# Changing a minibinder against a Deinococcus YciE/YciF family protein

The target is a YciE/YciF family protein from Deinococcus.

Target sequence: MSFNQNGKGLHSQSQGFEKAFLDQLQDVYDAETQLLTALPKMQQAATSQELKQLFQQHLEQTRQQKERLEQVFQAIGQPAQAKTCPAMRGLIKEAEEIIQEEGRDPEVLDAALIGAAQKVEHYEIATYGTLRTWAEVLGHQEAVASLEATLSEEKQADQLLTSAAESNINRRAANS

Starting minibinder: QKLTKEQEEIPYQKLKQIARKGASPAEIYNAAAAIRKEYKEAGQEWLFKSMALAVLEILRARENDPNF

Here is the predicted structure of the unmutated complex.
Amino acid sequence: MSFNQNGKGLHSQSQGFEKAFLDQLQDVYDAETQLLTALPKMQQAATSQELKQLFQQHLEQTRQQKERLEQVFQAIGQPAQAKTCPAMRGLIKEAEEIIQEEGRDPEVLDAALIGAAQKVEHYEIATYGTLRTWAEVLGHQEAVASLEATLSEEKQADQLLTSAAESNINRRAANS
Amino acid sequence: QKLTKEQEEIPYQKLKQIARKGASPAEIYNAAAAIRKEYKEAGQEWLFKSMALAVLEILRARENDPNF
Repeated sequence: MSFNQNGKGLHSQSQGFEKAFLDQLQDVYDAETQLLTALPKMQQAATSQELKQLFQQHLEQTRQQKERLEQVFQAIGQPAQAKTCPAMRGLIKEAEEIIQEEGRDPEVLDAALIGAAQKVEHYEIATYGTLRTWAEVLGHQEAVASLEATLSEEKQADQLLTSAAESNINRRAANS
Repeated sequence: QKLTKEQEEIPYQKLKQIARKGASPAEIYNAAAAIRKEYKEAGQEWLFKSMALAVLEILRARENDPNF
């Protein structure tokens, strides 16, 4: 006797993985929503014009990424609903503490903001990389394209932040 | 307003050229979105209905086809 999983068993297993995919989508959708509020504050607090421009660029990208997630929800036949992302809440709380600290040297403030921003980017790189891989396995081909686009933007944003940090470090080293 | 598969190929070839120049997945996706928006504004959105599938096909072709 073979249990061929006549669709019901496969449907049940696929449903569990589909739910995990949906849960993670809802989590990152909340994360993007939180970032839309946090990035303007980080941009305003930054003192380097280069860093302000990176935060501004990323704010525009984050708006598009939230819209791409809404398209992903539509492609899988699910409402675009957020679930609170505790990880992003913690990352943003750390960034807010950096912004609120008084008396900080402007260059130290900018270095700390870069560090906080890169933690966010690595959360997003891990999350979108996971979601892209899951979407591929689940056969959500339209979702794969949207998720790959965002993943490439987050990787680029991380590289730009690293370049900004290393440029500041090199300037300080050259002047000491 | 029914088009042949050849007429649907024009936006795909534009995207393919962008991909061949080394564009990132996001750049290709955004170019596709801009083309779809142009078609929607002309009342012809159905000409380029599956923007995301076109992008995915191009990304897979670039990665997997040595003759891309």

All structures and outcomes here come from a computer model, so they are plausible predictions that no experiment has checked.

## Binder helix 3 and the surface around target Val144

Round 1 took the starting design as the running best and changed Leu56 to Lys. This leucine, in the binder's third helix, lay against the target's Gln141 and Val144. The change was predicted to weaken binding greatly and was discarded. The model could no longer place the binder reliably, so there were no new contacts to examine. Valine and the carbon stem of glutamine offer a nonpolar surface, which probably suited leucine better than a flexible side chain whose charged tip needs water.

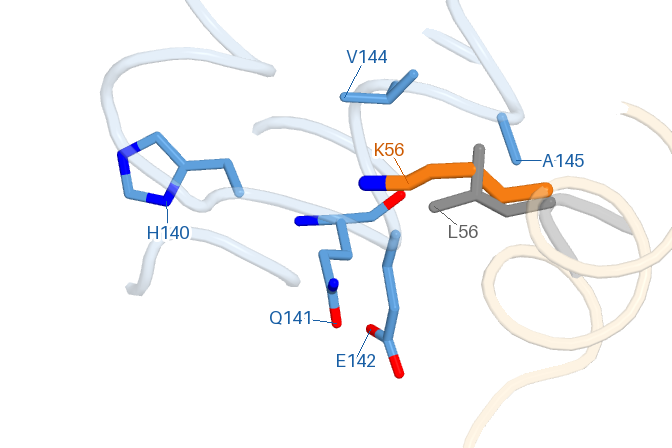
Leu56 to Lys, laid onto the earlier pose near target Gln141 and Val144, with the old side chain in gray, the new one in orange and target residues in blue. Only one of the repeated predictions is pictured each time, with dashes for its possible hydrogen bonds; the description keeps to bonds found in a majority of the models.

Round 2 changed Leu59 to Ile and Arg60 to Tyr, further along the same helix. Leu59 only grazed the target's Glu148, while Arg60 formed a salt bridge with its Glu136. Predicted binding was far weaker, and neither change was kept. No dependable complex emerged. Tyrosine cannot form a salt bridge, and isoleucine branches close to the backbone, which helices accommodate less readily, so either could have contributed.

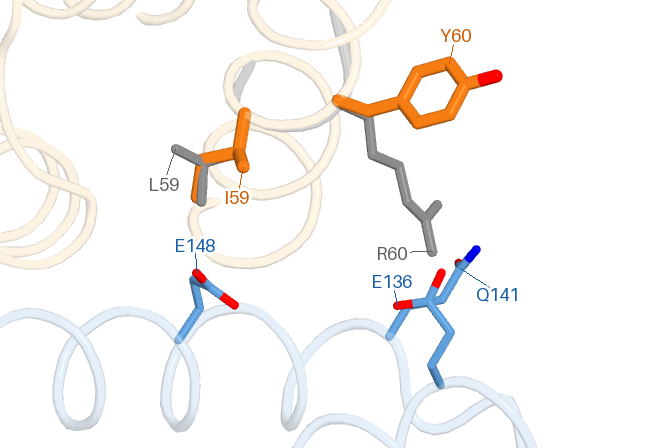
Leu59 to Ile and Arg60 to Tyr, placed on the earlier pose beside target Glu136, Gln141 and Glu148.

Round 3 combined Leu56 to Lys with Arg60 to Gln, replacing the leucine on target Gln141 and Val144 and the arginine paired with target Glu136. The pair was predicted to weaken binding severely and was dropped. The binder's position was again uncertain. Since Lys56 had done similar damage alone, the round revealed little about glutamine at position 60.

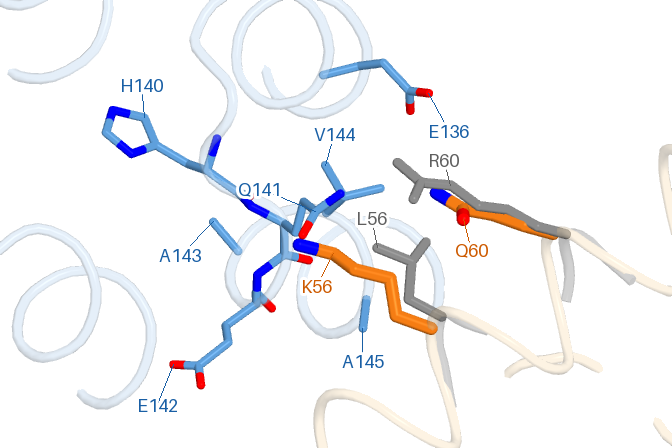
Leu56 to Lys and Arg60 to Gln on the earlier pose, with target Glu136, Gln141 and Val144.

Round 4 changed Tyr29 to Phe, Ser50 to Ala and Leu56 to Lys. Tyr29, in helix 2, rested on the target's Arg68, Ala145, Ser146 and Ala149 and hydrogen-bonded to Gln71 and Ser146. Ser50 brushed target Glu142, and Leu56 covered Gln141 and Val144. A large loss of binding was predicted, leaving the running best as it was. The model found no convincing arrangement. Phenylalanine lacks tyrosine's hydrogen-bonding hydroxyl, but Lys56 alone could account for the result.

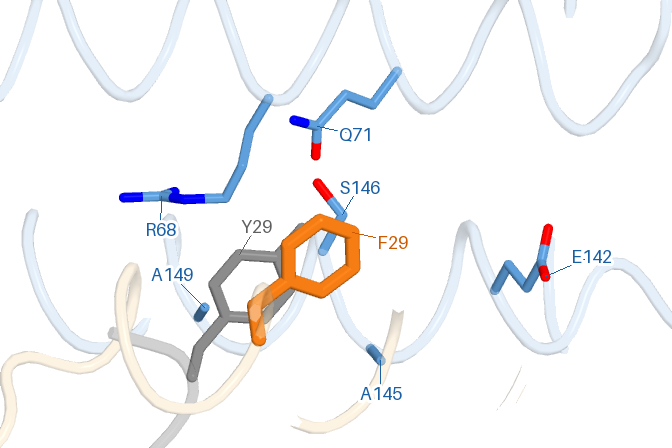
Tyr29 to Phe among target Arg68, Gln71, Ala145, Ser146 and Ala149.

Round 5 changed only Ala52 to Ser, at a helix 3 position that sat against the target's Glu142. This was predicted to leave binding essentially unchanged, and alanine stayed. Ser52 touched the same glutamate. Serine is only a little larger than alanine, so it apparently fitted the space without its hydroxyl adding anything useful.

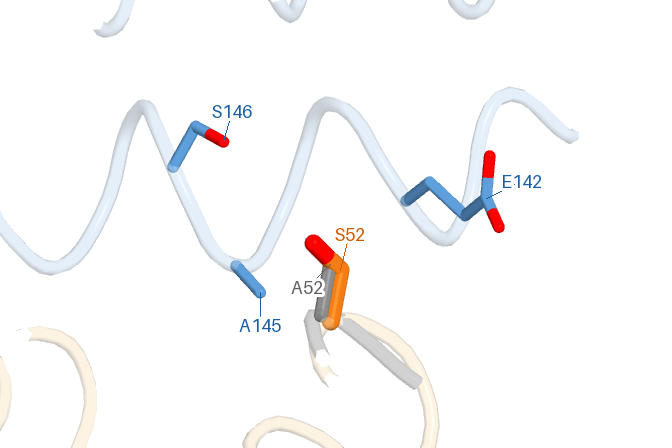
Ala52 to Ser next to target Glu142, Ala145 and Ser146.

## Binder helix 2 and the surface around target Ala149

Round 6 paired Tyr29 to Leu with Ala52 to Ser. The tyrosine had reached from target Arg68 and Gln71 across to Ala145, Ser146 and Ala149, while the alanine met Glu142. Together the changes were predicted to weaken binding sharply, and they were rejected. No trustworthy pose remained. Because Ser52 had been harmless alone, Leu29 was the likelier cause: leucine is hydrophobic, but it lacks the reach, flat face and hydroxyl of tyrosine.

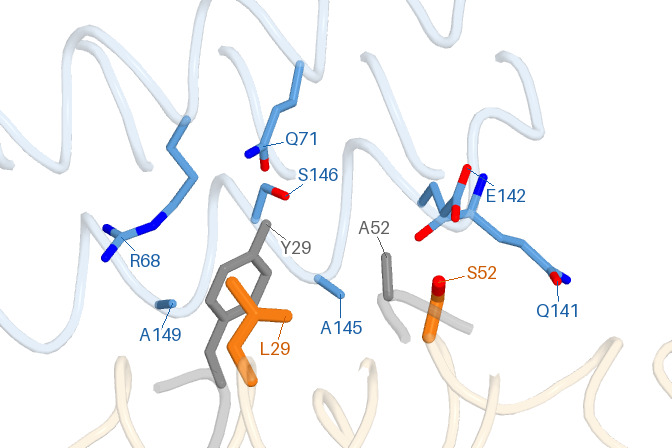
Tyr29 to Leu and Ala52 to Ser, with target Arg68, Gln71, Glu142 and Ser146.

Round 7 changed Tyr29 to Arg by itself, replacing the ring that packed on target Arg68, Ala145, Ser146 and Ala149 and bonded to Gln71 and Ser146. The prediction was for much weaker binding, so tyrosine remained. The variant could not be docked with any certainty. Arginine is long and donates hydrogen bonds, but here it would bring a positive charge close to the target's own Arg68. Taken with the leucine result, this suggested a site suited to an uncharged aromatic ring.

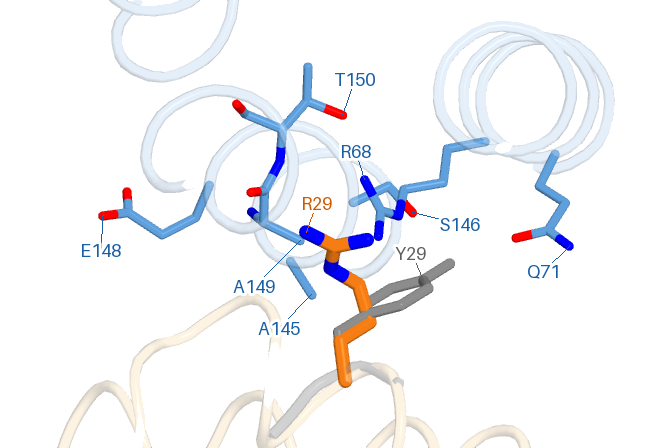
Tyr29 to Arg, set on the earlier pose near target Arg68, Gln71, Ser146 and Ala149.

In round 8, the change was Pro25 to Asp. The proline, near the beginning of helix 2, leaned on the target's Glu148 and Ser152. Aspartate was predicted to weaken binding drastically and was not adopted. The model gave no settled complex. A likely explanation was that a compact, nonpolar ring had given way to a negative charge right beside the negative Glu148.

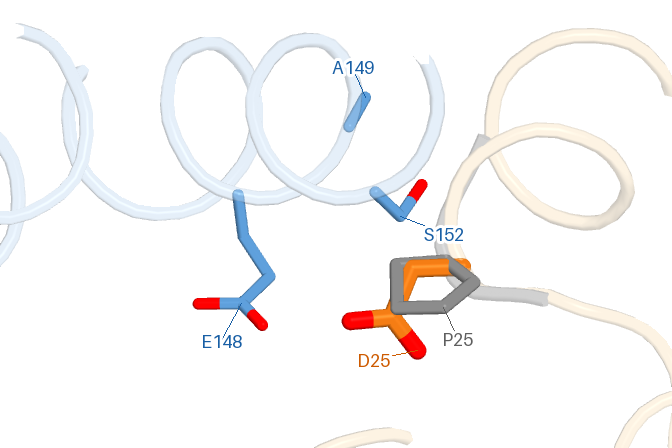
Pro25 to Asp, overlaid on the earlier pose by target Glu148, Ala149 and Ser152.

Round 9 changed Ala26 to Gly, Leu47 to Pro and Leu56 to Phe. Ala26 touched the target's Ala149 and Glu153, and its backbone hydrogen-bonded to Ser152. Leu47, in the loop before helix 3, had no lasting target contact, and Leu56 lay on Gln141 and Val144. The combination was predicted to strengthen binding, and all three changes entered the running best.

Gly26 gave up the side-chain packing but kept the backbone bond. Pro47 stayed clear of the target, and Phe56 covered the same residues as leucine had. Elsewhere, the binder's Asn30 gained a hydrogen bond to target Glu153, Phe48 settled against Gln71, and Arg60 added a salt bridge to Glu148. Glycine may have let helix 2 shift, proline may have stiffened the loop, and phenylalanine may have covered its patch more fully. None was tested alone, so the credit belonged to the set.

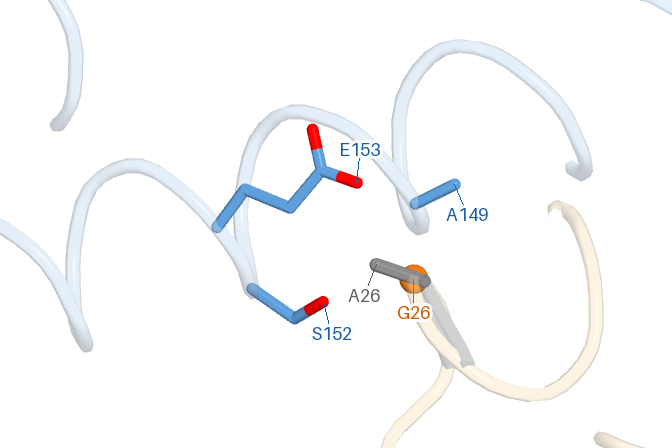
Ala26 to Gly beside target Ala149, Ser152 and Glu153.

## Along binder helix 3, from target Gln71 to Glu136

Round 10 changed Phe48 to Leu at the start of helix 3, where the ring now rested on the target's Gln71. This was predicted to weaken binding by a wide margin, and phenylalanine was retained. The binder no longer had a well-defined place on the target. Leucine is shorter and has no flat face, so it probably could not reach or cover the glutamine as the ring did.

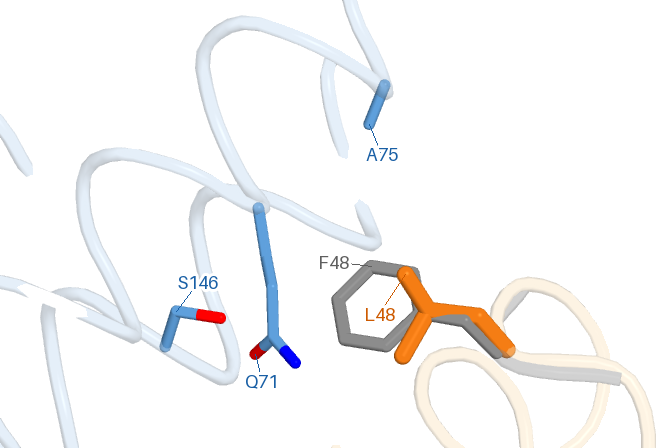
Leu in place of Phe48 on the earlier pose, near target Gln71, Ala75 and Ser146.

Round 11 changed Arg60 to Lys. In the running best, the arginine formed salt bridges with the target's Glu136 and Glu148. The model predicted no real difference in binding, so arginine stayed. Lys60 held on to Glu136 but not Glu148, which suggested that the Glu148 bridge was worth little. Exposed charge pairs often contribute only modestly, because water competes for both partners.

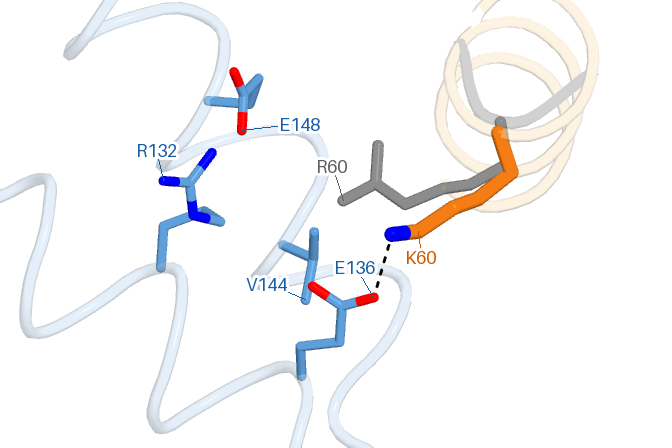
Arg60 to Lys with target Arg132, Glu136, Val144 and Glu148.

Round 12 brought together Tyr29 to Phe, Ala52 to Leu and Leu53 to Val. Tyr29 still packed around target Arg68 and Ala149 and bonded to Gln71 and Ser146. Ala52 met Glu142, and Leu53 met Gln141. Binding was predicted to weaken greatly, and the set was discarded. Without a reliable pose, the causes could not be separated. The lost hydroxyl, crowding by Leu52 and the shorter reach of Val53 were all candidates.

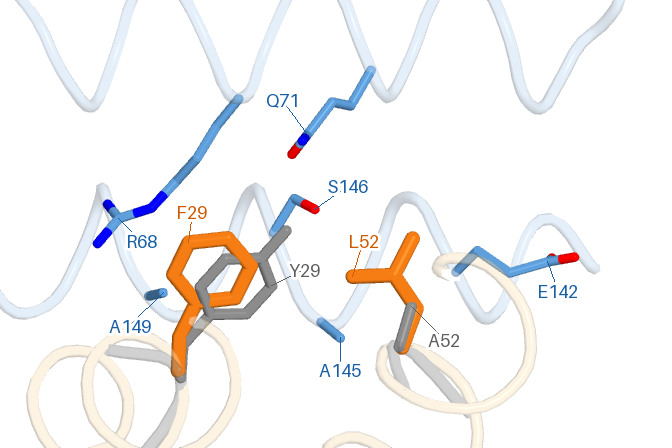
Tyr29 to Phe and Ala52 to Leu, with target Arg68, Gln71, Glu142 and Ala145.

Round 13 changed Phe48 to Trp and Glu63 to Lys. Phe48 lay on the target's Gln71, whereas Glu63, toward the far end of helix 3, made no steady contact. The pair was predicted to strengthen binding and became part of the running best. Trp48 kept Gln71 and also reached target Ala75 and Glu142, while Lys63 remained out of contact. The broader ring, spanning separate target helices, was the likelier contributor, though an effect of the charge reversal could not be excluded. The binder's Arg60 lost its bridges to Glu136 and Glu148, further evidence that they were dispensable.

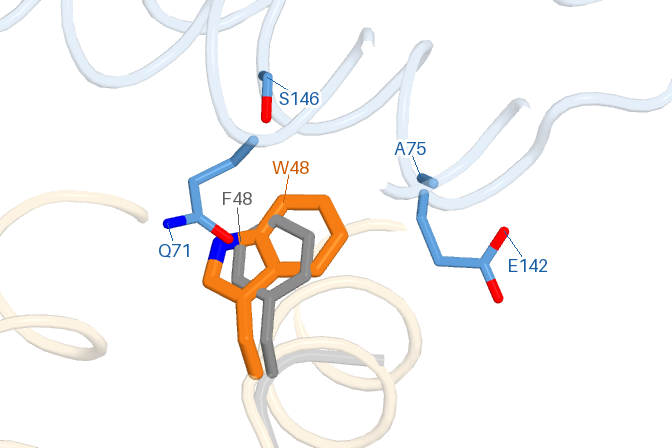
Phe48 to Trp among target Gln71, Ala75, Glu142 and Ser146.

## Binder helix 1 and the contact face of helices 2 and 3

Round 14 changed Pro11 to Val in helix 1, where the proline had no steady contact with the target. Stronger binding was predicted, and valine was carried forward. Val11 did not engage the target either, and the binder's Tyr29 lost its packing on target Ala145 and its hydrogen bond to Ser146. The contacts therefore did not explain the gain. Proline interrupts a helix's backbone hydrogen bonding, so replacing it may have steadied the binder's own fold.

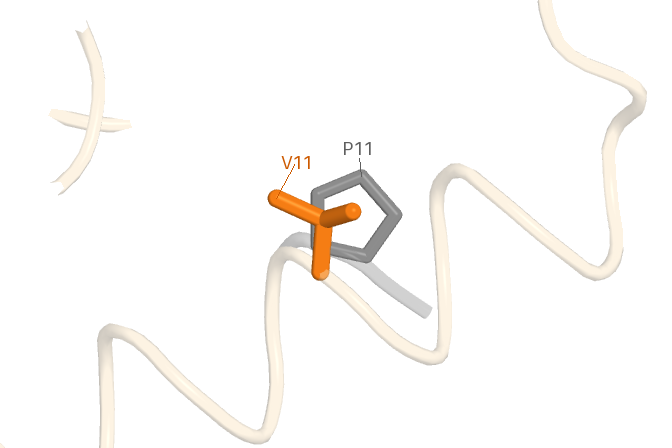
Pro11 to Val, with no target residue near enough to be drawn.

Round 15 changed Trp48 to Phe, exchanging the ring that lay across target Gln71, Ala75 and Glu142 for its predecessor. The reversal was predicted to weaken binding, so tryptophan stayed. Phe48 reached only Gln71, and the neighboring binder residue Lys49 lost its contact with Ala75. Tyr29 regained its packing on Ala145 and its bond to Ser146, but that did not compensate. This single change isolated the benefit of tryptophan. Predicted binding at position 48 rose from leucine to phenylalanine to tryptophan, probably following the surface each could cover.

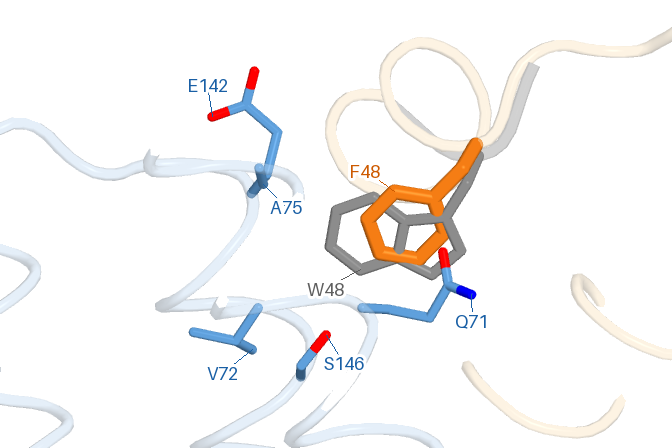
Trp48 to Phe near target Gln71, Val72, Ala75 and Glu142.

Round 16 changed Pro25 to Gly and Phe56 to Tyr. The proline sat on the target's Glu148 and Ser152, and the phenylalanine on Gln141 and Val144. These changes were predicted to weaken binding, and both were left behind. Gly25 merely skimmed Ala149 and Ser152. Tyr56 kept the earlier contacts and added packing and a hydrogen bond with target Glu136. Losing proline's packing and rigidity may have outweighed that addition, although tyrosine could have carried a cost of its own.

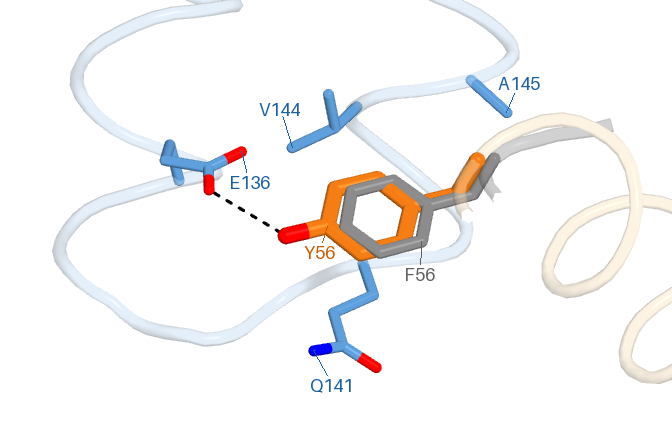
Phe56 to Tyr with target Glu136, Gln141, Val144 and Ala145.

Round 17 changed Gly26 to Asp, Asn30 to Asp and Val55 to Thr. The backbone of Gly26 bonded to the target's Ser152, Asn30 bonded to Arg68 and Glu153, and Val55 rested on Ala145. The model predicted far weaker binding, and the running best stood. No credible pose was found. Both aspartates would add negative charge near target Glu153, and Asp30 could no longer donate a hydrogen bond through its side chain. Threonine would put a hydroxyl on a nonpolar contact. Any of these might have mattered.

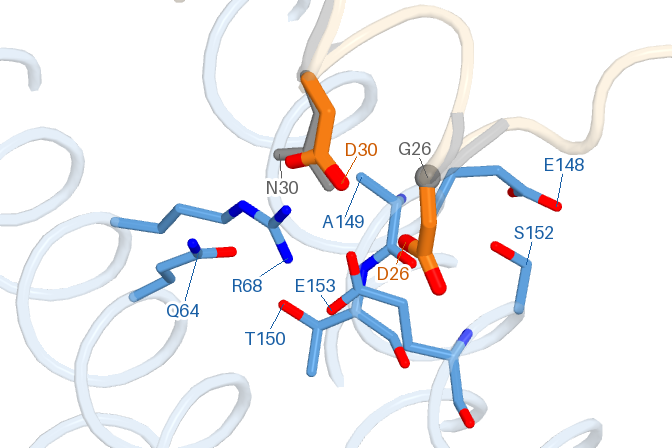
Gly26 to Asp and Asn30 to Asp, laid onto the earlier pose near target Arg68, Ser152 and Glu153.

Round 18 changed Lys49 to Pro and Ala52 to Val. Lys49 lay along the target's Ala75 and Glu142, and Ala52 also touched Glu142. A steep fall in binding was predicted, and neither change was kept. The complex could not be modelled with confidence. Proline would remove the long lysine side chain and might distort helix 3, while branched valine might crowd a position that had accepted alanine and serine. The round could not distinguish these explanations.

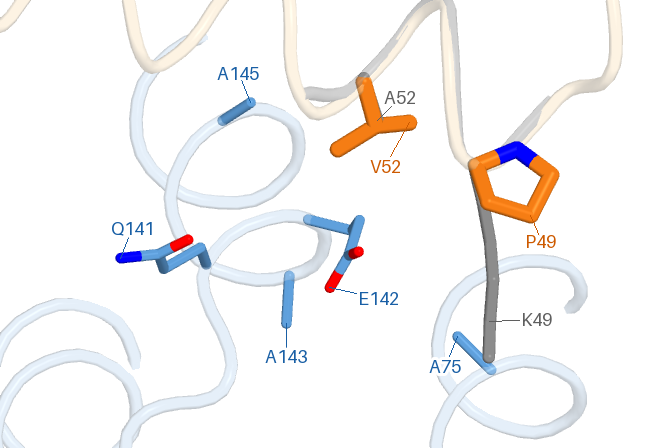
Lys49 to Pro and Ala52 to Val on the earlier pose, beside target Ala75, Gln141 and Glu142.

## The complex and the target's preferences

The best design overall came from round 14. It carried Pro11 to Val, Ala26 to Gly, Leu47 to Pro, Phe48 to Trp, Leu56 to Phe and Glu63 to Lys. It was predicted to bind far more strongly than the starting design, and its interface was modelled with confidence.

Final minibinder: QKLTKEQEEIVYQKLKQIARKGASPGEIYNAAAAIRKEYKEAGQEWPWKSMALAVFEILRARKNDPNF

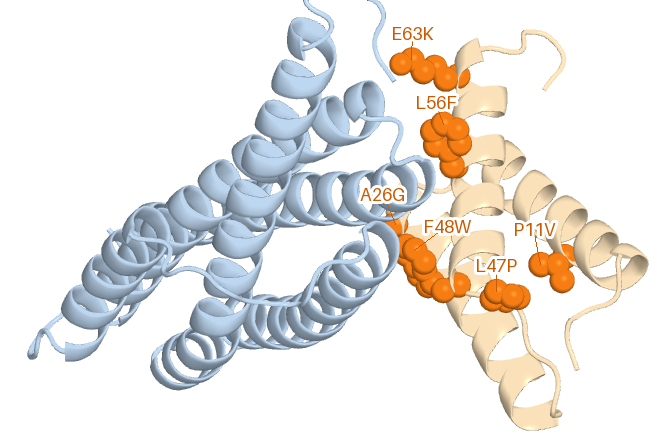
The whole final complex, with the target in pale blue, the binder in pale orange and the side chains that differ from the start as orange spheres.

The predictions favored a binder that laid helices 2 and 3 against the target, anchored by bulky, uncharged side chains. Position 48 did best with tryptophan spanning target Gln71, Ala75 and Glu142. Position 29 favored tyrosine against Arg68, Ser146 and Ala149, though phenylalanine was never tried there alone. Position 56 suited a hydrophobic residue over Gln141 and Val144, with phenylalanine in the best design.

Around these anchors, the favored binder kept Pro25 on target Glu148 and Ser152, a small residue at 26 with its backbone bonded to Ser152, and Asn30 bonded to Arg68 and Glu153. Alanine or serine served at 52, against Glu142. The binder's Lys49, Leu53, Val55 and Leu59 completed the packing, although their individual importance was not isolated. Away from the target, valine was preferred to proline at 11.

The predictions argued against lysine at 56, arginine or leucine at 29, aspartate at 25 and smaller side chains at 48. Acidic residues at 26 and 30 and bulkier ones at 52 were also suspect, but only from combined changes. Salt bridges from position 60 appeared optional. Although this target surface is rich in glutamate, the model favored well-fitted packing over added charge.